# Notebook: antibody Fv variants against a cupin domain-containing protein

The target is a cupin domain-containing protein from Bryobacterales.

Target: MSEKYIFVNDLKDHSPLPENGILSRTLQNDTRTKVIQFTFAPGQELSAHTAPMPATIYIVSGEATLRLGEDTMEAAEGAFAYMTPLLEHGIQAKSEVVMLLTMIKNPPADPKP

Starting antibody, VH and VL: VH: QVQLVQSGAEVKKPGSSVKVSCKASGGTSSNLILSWVRQAPGQGLEWMGWIMVIIEAANYAQKFQGRVIITADESSNTAYMELNSLKSEDTAVYYCAKLMNFSAGSNYFSWGGPLDIWGQGTMVTVSS VL: DIVLTQTPLSLPVSLGDQASISCRSSQSLVDSNGNTQLHWYLQKPGQSPKLLIYKVSNRFSGVPDRFSGSGSGTDFTLKISRVEAEDLGVYFCSQNVKSSYTTFGAGTKLELK

Modelled complex:
Amino acid sequence: MSEKYIFVNDLKDHSPLPENGILSRTLQNDTRTKVIQFTFAPGQELSAHTAPMPATIYIVSGEATLRLGEDTMEAAEGAFAYMTPLLEHGIQAKSEVVMLLTMIKNPPADPKP
Amino acid sequence: QVQLVQSGAEVKKPGSSVKVSCKASGGTSSNLILSWVRQAPGQGLEWMGWIMVIIEAANYAQKFQGRVIITADESSNTAYMELNSLKSEDTAVYYCAKLMNFSAGSNYFSWGGPLDIWGQGTMVTVSS
Amino acid sequence: DIVLTQTPLSLPVSLGDQASISCRSSQSLVDSNGNTQLHWYLQKPGQSPKLLIYKVSNRFSGVPDRFSGSGSGTDFTLKISRVEAEDLGVYFCSQNVKSSYTTFGAGTKLELK
């Protein structure tokens, strides 16, 4: 039985971080969408990488450096990025950072009539 | 404990492609980061790239950029390494190896650290 | 790229000898968290590599205490206090100070005289 929705009143209310670590919290995972909250200890990073699906990044709190392709920008609370498939990207936390990642998967085959 | 089991040996012709699988079993960790490392006969170890399975994020060594594709299927805990345009120099044993996770629980991971669990290796022979 | 230079490339020993293997890095291996990301592996004949020592001096589970690692900055050493037959094989140092990029030394073959 699948839930019709998820609700999280405050994404900043997370489990204690291990020193020098990253906490992942999967909020939704289905055939169309995966939503993951990442919480970075200060200085932690996801090094430059690519993924095969489009995704969004939203900075819920904290300060980070984002690499989007060849561009580098400073991002803080409220920053949003949409990334096309295979765009090289990375993030380095300058403070504790709460980030929401939404991955947009390929849909399954069309349902039968 | 996590175990990494790789697909069997392959013999390929130059110009073809190979796809090696690496299935992680045992344990309950969802924060799996796998590297691919190869070793030509009598030679040292050469890192090819990594994949973070939970987000299907991959990175490649510069030498292999454009020829290697690393993918994962989270539902089966299996990673794949595909090497295209094979040459005789690509004859090697191909290993997958797991990044050690120092944090307890399935919700945590950290970058850095060693490769603690290695697959058994897959011999790929490229010859005419 | 960070280059790791191992010396010697071949180390003939008698059982019971002390052995010492050097790994020198072209750059500092201290990461942004203050950890020195230098690791040692042993590959016995016909086997996959196995982790011995991580972060310079930490023995991995099950590694005998006759193995010790030391060093700082760019100069690192693996020592075996009394070589046993099961220690024969090729020793590799490795680094991943930028968490997304790993390099290995060329290896040191520990073999009987």

Every structure here is a computed model and every binding effect a prediction drawn from such models, not a measurement. Numbering is sequential along each chain; H: and L: mark the antibody's heavy and light chains, and residues without a prefix belong to the target.

## H:G105Y

When H:G105Y is introduced into the starting design, the first running best, binding to the target is predicted to improve. The mutation sits in CDR-H3 and swaps a residue with no side chain for a large aromatic one. Neither H:G105 nor H:Y105 holds a lasting contact with the target in these models, so the gain is not explained at the site itself. Nearby, the side chains of H:N107 and H:Y108 pick up hydrogen bonds to the backbone of S24 and N20, while H:F109 loses its contacts with I22, F38 and L46. One inference is that the new side chain reshapes the loop around it. H:G105Y is carried forward.

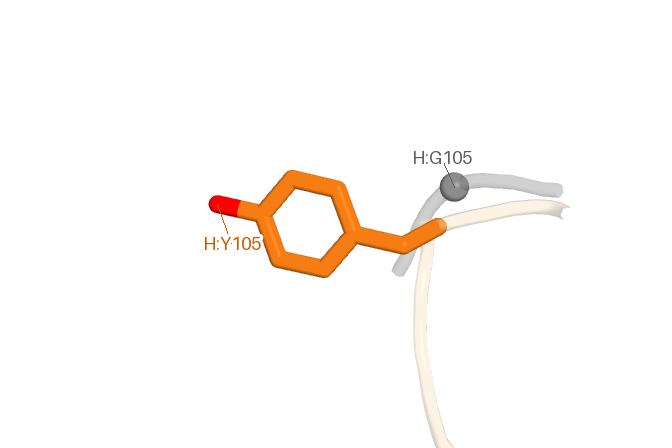
Close-up of H:G105Y, with the old side chain in gray and the new one in orange; no target residue (blue in these close-ups) is near enough to be drawn. Throughout, dashed lines are the polar contacts of just the one model drawn; the description keeps to bonds found in a majority of the models.

## H:W50F and H:N59E

Record for H:W50F with H:N59E, both in CDR-H2. Predicted outcome: loss of affinity. In the running best, H:W50 lies against H49, and the side chain of H:N59 hydrogen-bonds to the backbone of A48. The smaller H:F50 no longer holds H49, and H:E59 only grazes S47 and A48. Losing both interactions plausibly costs more than the contacts H:N31 and H:F109 gain elsewhere, but the pair cannot show which mutation matters more. Neither is kept.

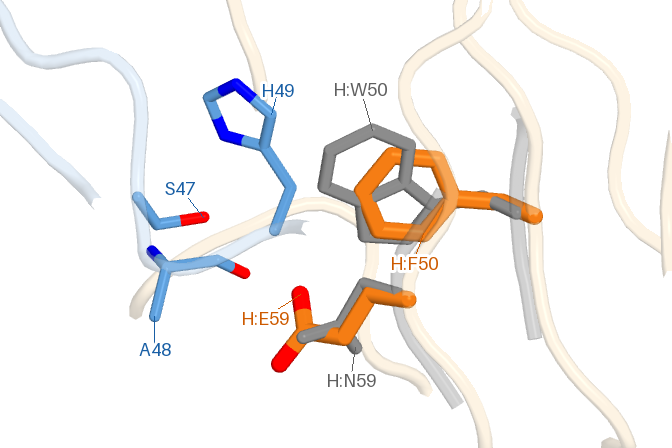
Close-up of H:W50F and H:N59E beside target residues S47, A48 and H49.

## H:A58Y and H:F109Y

Honestly, the H:A58Y, H:F109Y double mutant looks like a wash in the predictions. In CDR-H2, H:A58 pairs backbone to backbone with T50; H:Y58 keeps that bond and adds side-chain contact with T50 and A51. In CDR-H3, H:F109 pairs with the backbone of I22 and touches S24; H:Y109 keeps the first and loses the second. Both backbone bonds survive, which may be why little changes. The running best stays as it is.

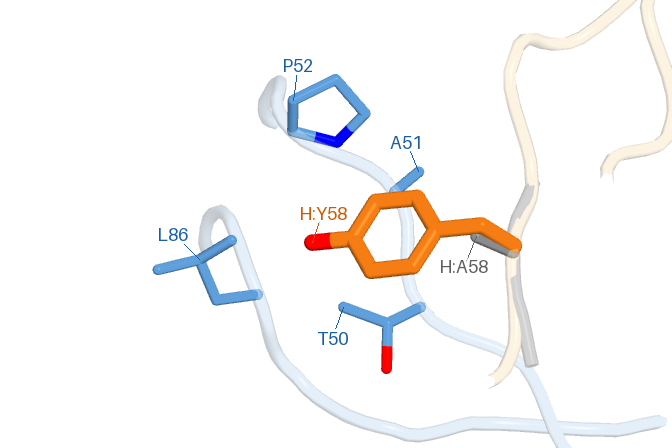
Close-up of H:A58Y beside target residues T50, A51, P52 and L86.

## H:I55Y

The H:I55Y variant's affinity for the target is predicted to decrease, and by a large margin. H:I55, in CDR-H2, rests on F38, L101 and M103, a greasy patch on the target's strands. H:Y55 still touches L101 and M103 and gains contact with H49 and a hydrogen bond to H89, but it loses F38, and neighboring H:M52 lets go of both F38 and L46. The likely reason is that a bulkier, partly polar side chain suits this hydrophobic patch less well than isoleucine. The mutation is dropped.

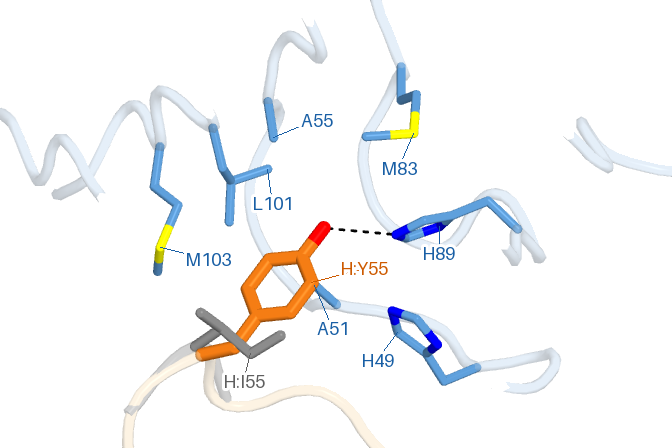
Close-up of H:I55Y beside target residues H49, A51, A55, M83, H89, L101 and M103.

## H:I54V and L:N33Y

Scoring H:I54V with L:N33Y suggests poorer binding to the target. H:I54, in CDR-H2, makes a backbone hydrogen bond to K34 and lays its side chain on I36; H:V54 keeps the bond but loses I36. In CDR-L1, L:N33 touches N20 and hydrogen-bonds to Q44. L:Y33 keeps both and adds contacts with G43 and Q44, plus hydrogen bonds to the backbone of P42 and Q44. So a busier light chain does not rescue the pair. Valine's shorter side chain may contribute, but the two effects are not separated. Neither mutation is kept.

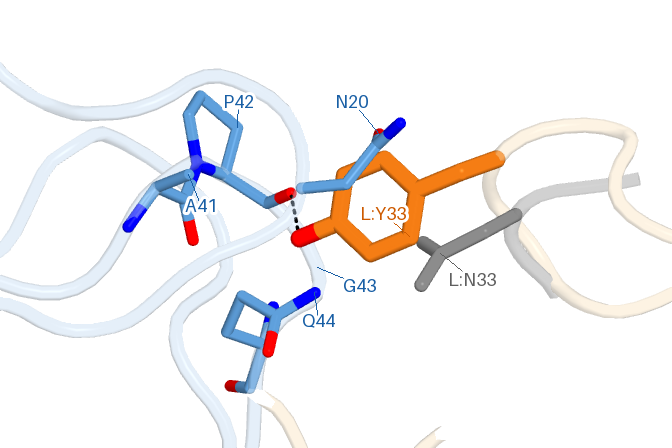
Close-up of L:N33Y beside target residues N20, A41, P42, G43 and Q44.

## H:F109L and H:W111L

Next to the running best, the H:F109L, H:W111L variant is predicted to bind the target equally well. Both positions are in CDR-H3. H:L109 keeps the backbone pairing with I22 and trades side-chain contact with S24 for contact with I22. H:W111 hydrogen-bonds to the backbone of E45 and covers L46; H:L111 keeps only L46, since leucine has no polar group to make that bond. Leucine is still hydrophobic at both places, which may help to hold the balance. The running best is unchanged.

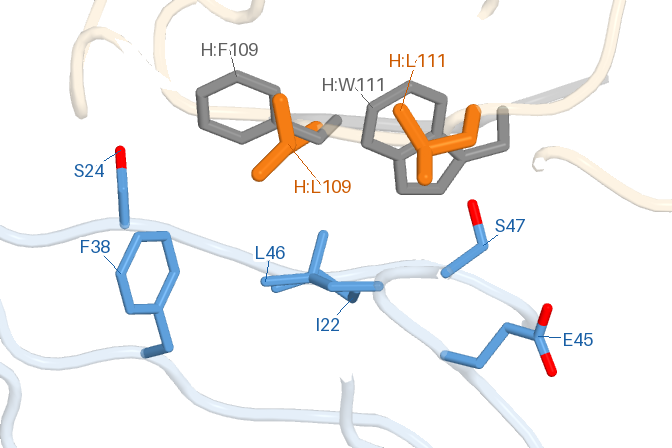
Close-up of H:F109L and H:W111L beside target residues I22, S24, F38, E45, L46 and S47.

## H:N107F

When H:N107F is introduced into the running best, binding to the target is predicted to be weakened. H:N107, in CDR-H3, pairs backbone to backbone with S24, and its side chain both touches S24 and hydrogen-bonds to that residue's backbone. H:F107 keeps the backbone pairing, adds another backbone hydrogen bond to S24 and leans on L23 instead. The probable cost is the side-chain hydrogen bond, which phenylalanine cannot make. Asparagine stays.

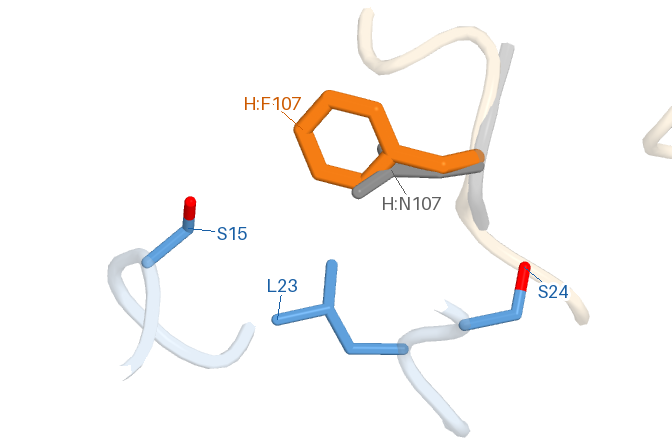
Close-up of H:N107F beside target residues S15, L23 and S24.

## H:Y108N

Record for H:Y108N. Predicted outcome: loss of affinity. In CDR-H3, H:Y108 covers P18, G21 and L23, and its side chain hydrogen-bonds to the backbone of E19 and N20. H:N108 still reaches G21 and L23, but P18 is lost and its hydrogen bonding moves to the backbone of I22. A smaller side chain probably covers this target loop less fully. Tyrosine stays.

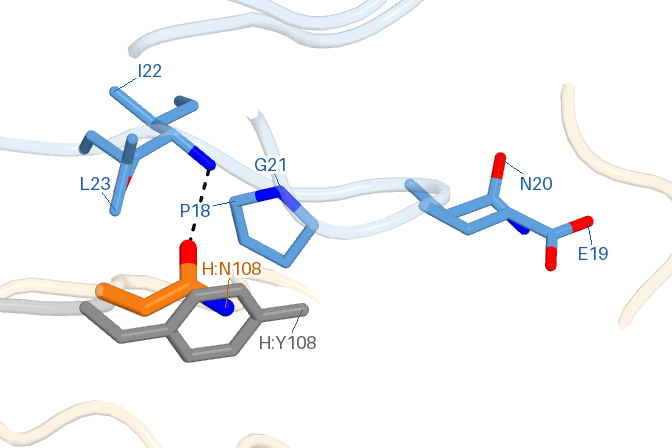
Close-up of H:Y108N beside target residues P18, E19, N20, G21, I22 and L23.

## H:N31Q and H:A57S

Honestly, the H:N31Q, H:A57S double mutant looks like a step backward in the predictions. H:N31, in CDR-H1, has no lasting contact in the running best, and H:Q31 merely brushes S24. H:A57, in CDR-H2, sits against H49, as does H:S57. Elsewhere, H:E74 gains a hydrogen bond to N29 and H:F109 gains contact with I22 and F38. The contacts do not explain the loss. Neither mutation is kept.

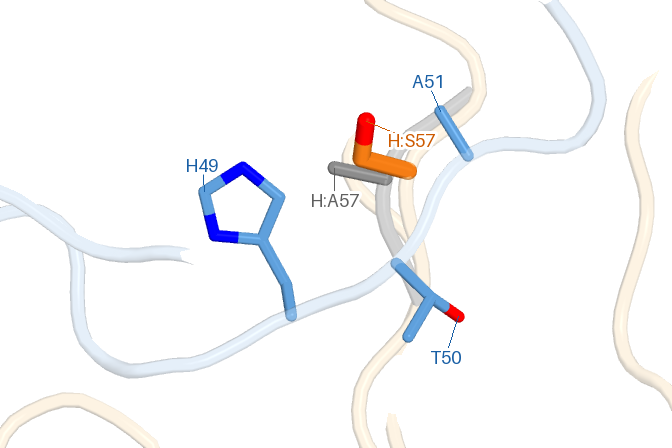
Close-up of H:A57S beside target residues H49, T50 and A51.

## L:N33D

The L:N33D variant's affinity for the target is predicted to be maintained. In CDR-L1, L:N33 touches N20 and hydrogen-bonds to Q44; L:D33 gives up N20 but keeps the bond to Q44. That retained bond may be why the added negative charge makes little difference. With no gain, the running best keeps asparagine.

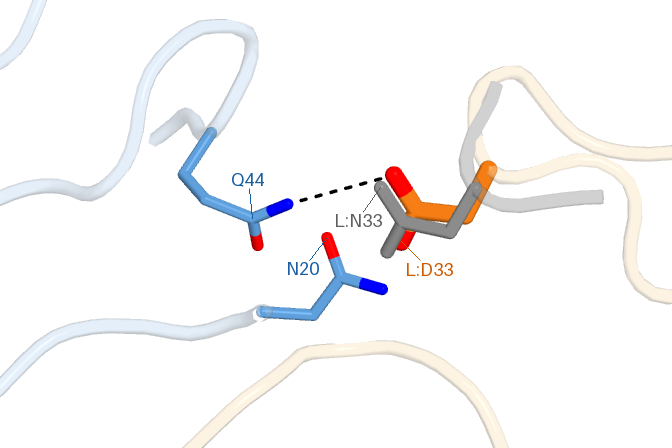
Close-up of L:N33D beside target residues N20 and Q44.

## H:I54E and H:Y108Q

Scoring H:I54E with H:Y108Q suggests poorer binding to the target. H:E54 looks good on paper: it keeps the backbone hydrogen bond to K34 and the contact with I36, then adds a salt bridge with K34 and a hydrogen bond to T26. H:Q108 fares differently, holding only P18 and losing G21, L23 and the hydrogen bonds to the backbone of E19 and N20. Those losses may outweigh the new salt bridge, though the pair leaves this unproven. Both mutations are dropped.

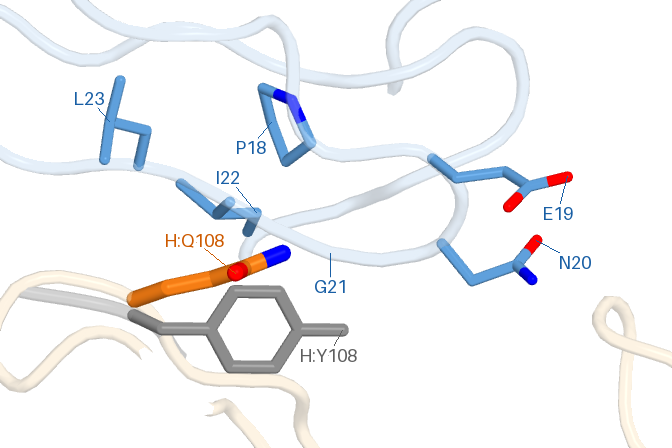
Close-up of H:Y108Q beside target residues P18, E19, N20, G21, I22 and L23.

## H:I54A and H:N107S

Next to the running best, the H:I54A, H:N107S variant is predicted to bind the target worse. H:A54 keeps the backbone hydrogen bond to K34, but its small side chain no longer reaches I36. H:S107 keeps the backbone pairing with S24 and the side-chain hydrogen bond to that residue's backbone, and adds a backbone hydrogen bond to S24. The lost hydrophobic contact at I36 is one plausible cause, but the pair does not isolate it. Neither mutation is kept.

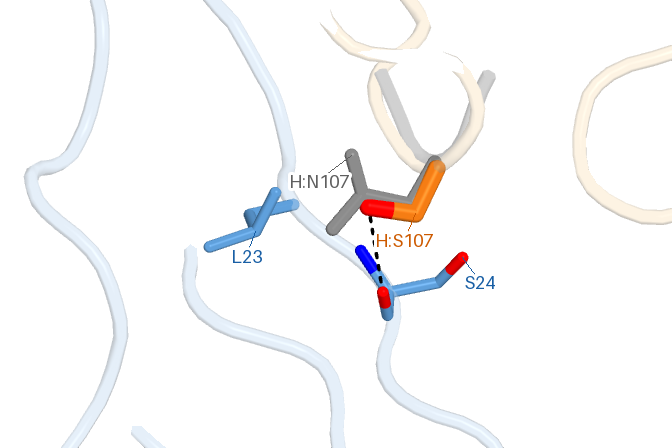
Close-up of H:N107S beside target residues L23 and S24.

## H:M52F and H:N107L

When H:M52F and H:N107L are introduced into the running best, binding to the target is predicted to be weakened. H:M52, in CDR-H2, spans F38 and L46, while H:F52 holds only F38. H:L107 keeps backbone hydrogen bonding with S24 but loses the side-chain bond, which leucine cannot make. Either change could contribute. The running best stands.

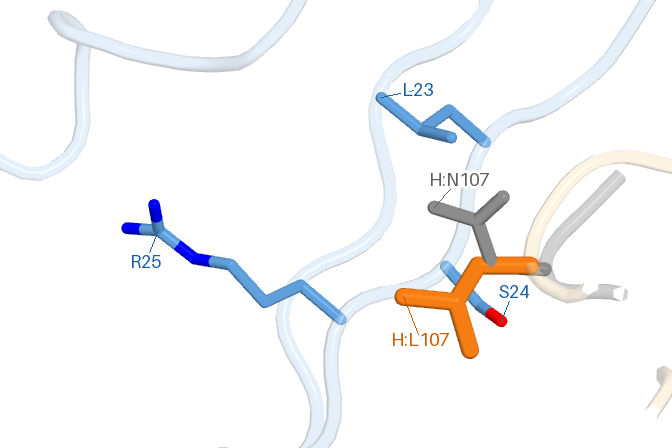
Close-up of H:N107L beside target residues L23, S24 and R25.

## H:A57G and H:Y108E

Record for H:A57G with H:Y108E. Predicted outcome: gain of affinity. H:G57 has no side chain to rest on H49 and lies only loosely near H49, T50 and A51. H:E108 keeps tyrosine's contacts with P18, G21 and L23 and its hydrogen bonds to the backbone of E19 and N20, then adds one to the backbone of G21. Its negative charge does sit close to that of E19, an unfavorable pairing. The extra hydrogen bond may outweigh that, but the two mutations are not tested apart. Both are carried forward, joining H:G105Y in the running best.

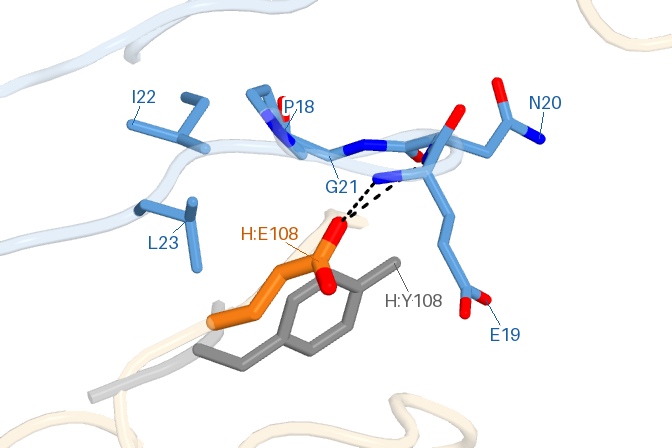
Close-up of H:Y108E beside target residues P18, E19, N20, G21, I22 and L23.

## H:F109L

Honestly, the H:F109L mutant, now tested alone, looks like a wash in the predictions. In the new running best, H:F109 touches I22, F38 and L46; H:L109 loses all three but keeps the backbone pairing with I22. That shared backbone bond may matter more here than the aromatic ring. Phenylalanine stays.

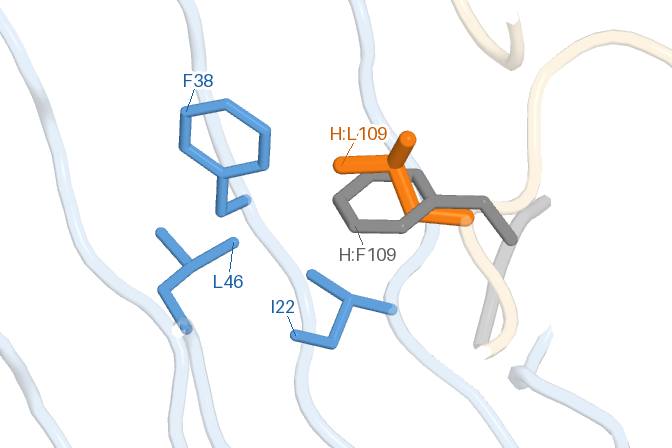
Close-up of H:F109L beside target residues I22, F38 and L46.

## H:N107M

The H:N107M variant's affinity for the target is predicted to decrease. H:M107 keeps the backbone pairing with S24 but not the side-chain hydrogen bond to that residue's backbone, and H:Y105 loses its contact with L23. Replacing a polar amide with a hydrophobic side chain is the likely problem. Asparagine stays.

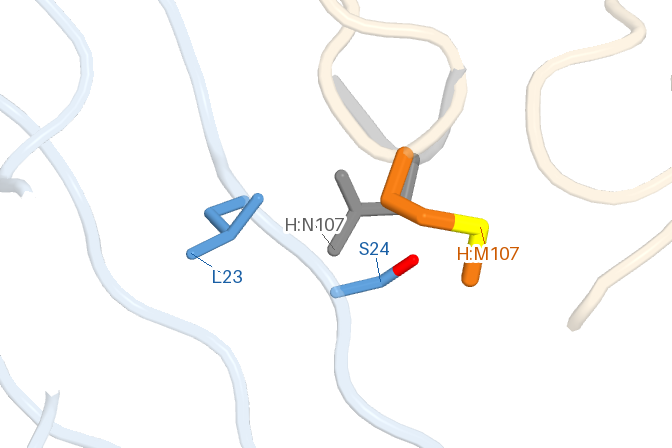
Close-up of H:N107M beside target residues L23 and S24.

## H:A104N

Scoring H:A104N suggests unchanged binding to the target. H:A104, in CDR-H3, only skims E19. H:N104 contacts E19 and hydrogen-bonds to it through both backbone and side chain. The contacts do not explain why this brings no predicted benefit. The mutation is not kept.

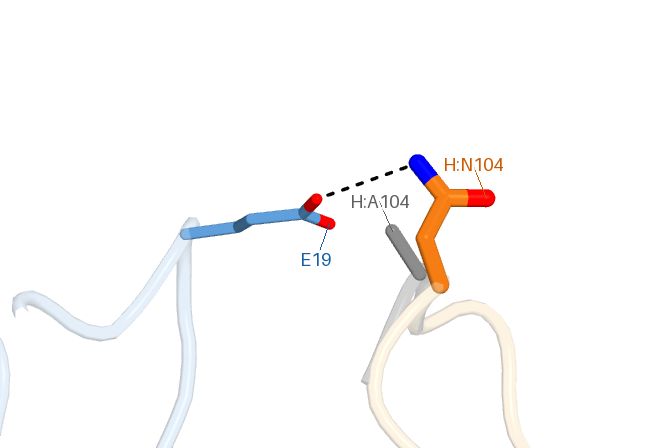
Close-up of H:A104N beside target residue E19.

## The overall best

The best design is the start plus H:G105Y, H:A57G and H:Y108E, and it is predicted to bind far better than the start.

Final antibody, VH and VL: VH: QVQLVQSGAEVKKPGSSVKVSCKASGGTSSNLILSWVRQAPGQGLEWMGWIMVIIEGANYAQKFQGRVIITADESSNTAYMELNSLKSEDTAVYYCAKLMNFSAYSNEFSWGGPLDIWGQGTMVTVSS VL: DIVLTQTPLSLPVSLGDQASISCRSSQSLVDSNGNTQLHWYLQKPGQSPKLLIYKVSNRFSGVPDRFSGSGSGTDFTLKISRVEAEDLGVYFCSQNVKSSYTTFGAGTKLELK

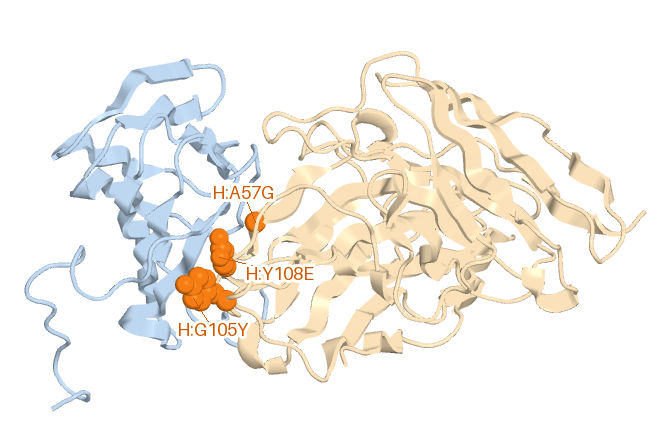
The whole final complex, with the target in pale blue, the binder in pale orange and the side chains that differ from the start as orange spheres.

## What this target wants from a binder

The predictions favor a heavy-chain interface built from CDR-H2 and CDR-H3. At H:55, they favor a compact aliphatic side chain against the hydrophobic strand residues around F38; tyrosine is the clearest thing to avoid. Isoleucine at H:54 and methionine at H:52 also look worth keeping, though their replacements were only tested alongside other mutations.

At H:107, the predictions favor asparagine, whose side chain and backbone both engage S24. Phenylalanine and methionine each lose predicted affinity alone, and serine and leucine do so in pairs. At H:108, the side chain should cover P18, G21 and L23 while hydrogen-bonding to the backbone of the E19–G21 loop. Glutamate does this within a successful pair; asparagine alone falls short, as does glutamine in a pair.

Tyrosine at H:105 is favored, for reasons the contacts leave unclear. H:109 looks forgiving as long as its backbone pairing with I22 survives, and L:33 accepts aspartate. Finally, extra contacts are no guarantee: new hydrogen bonds to E19 from H:104 bring no predicted gain.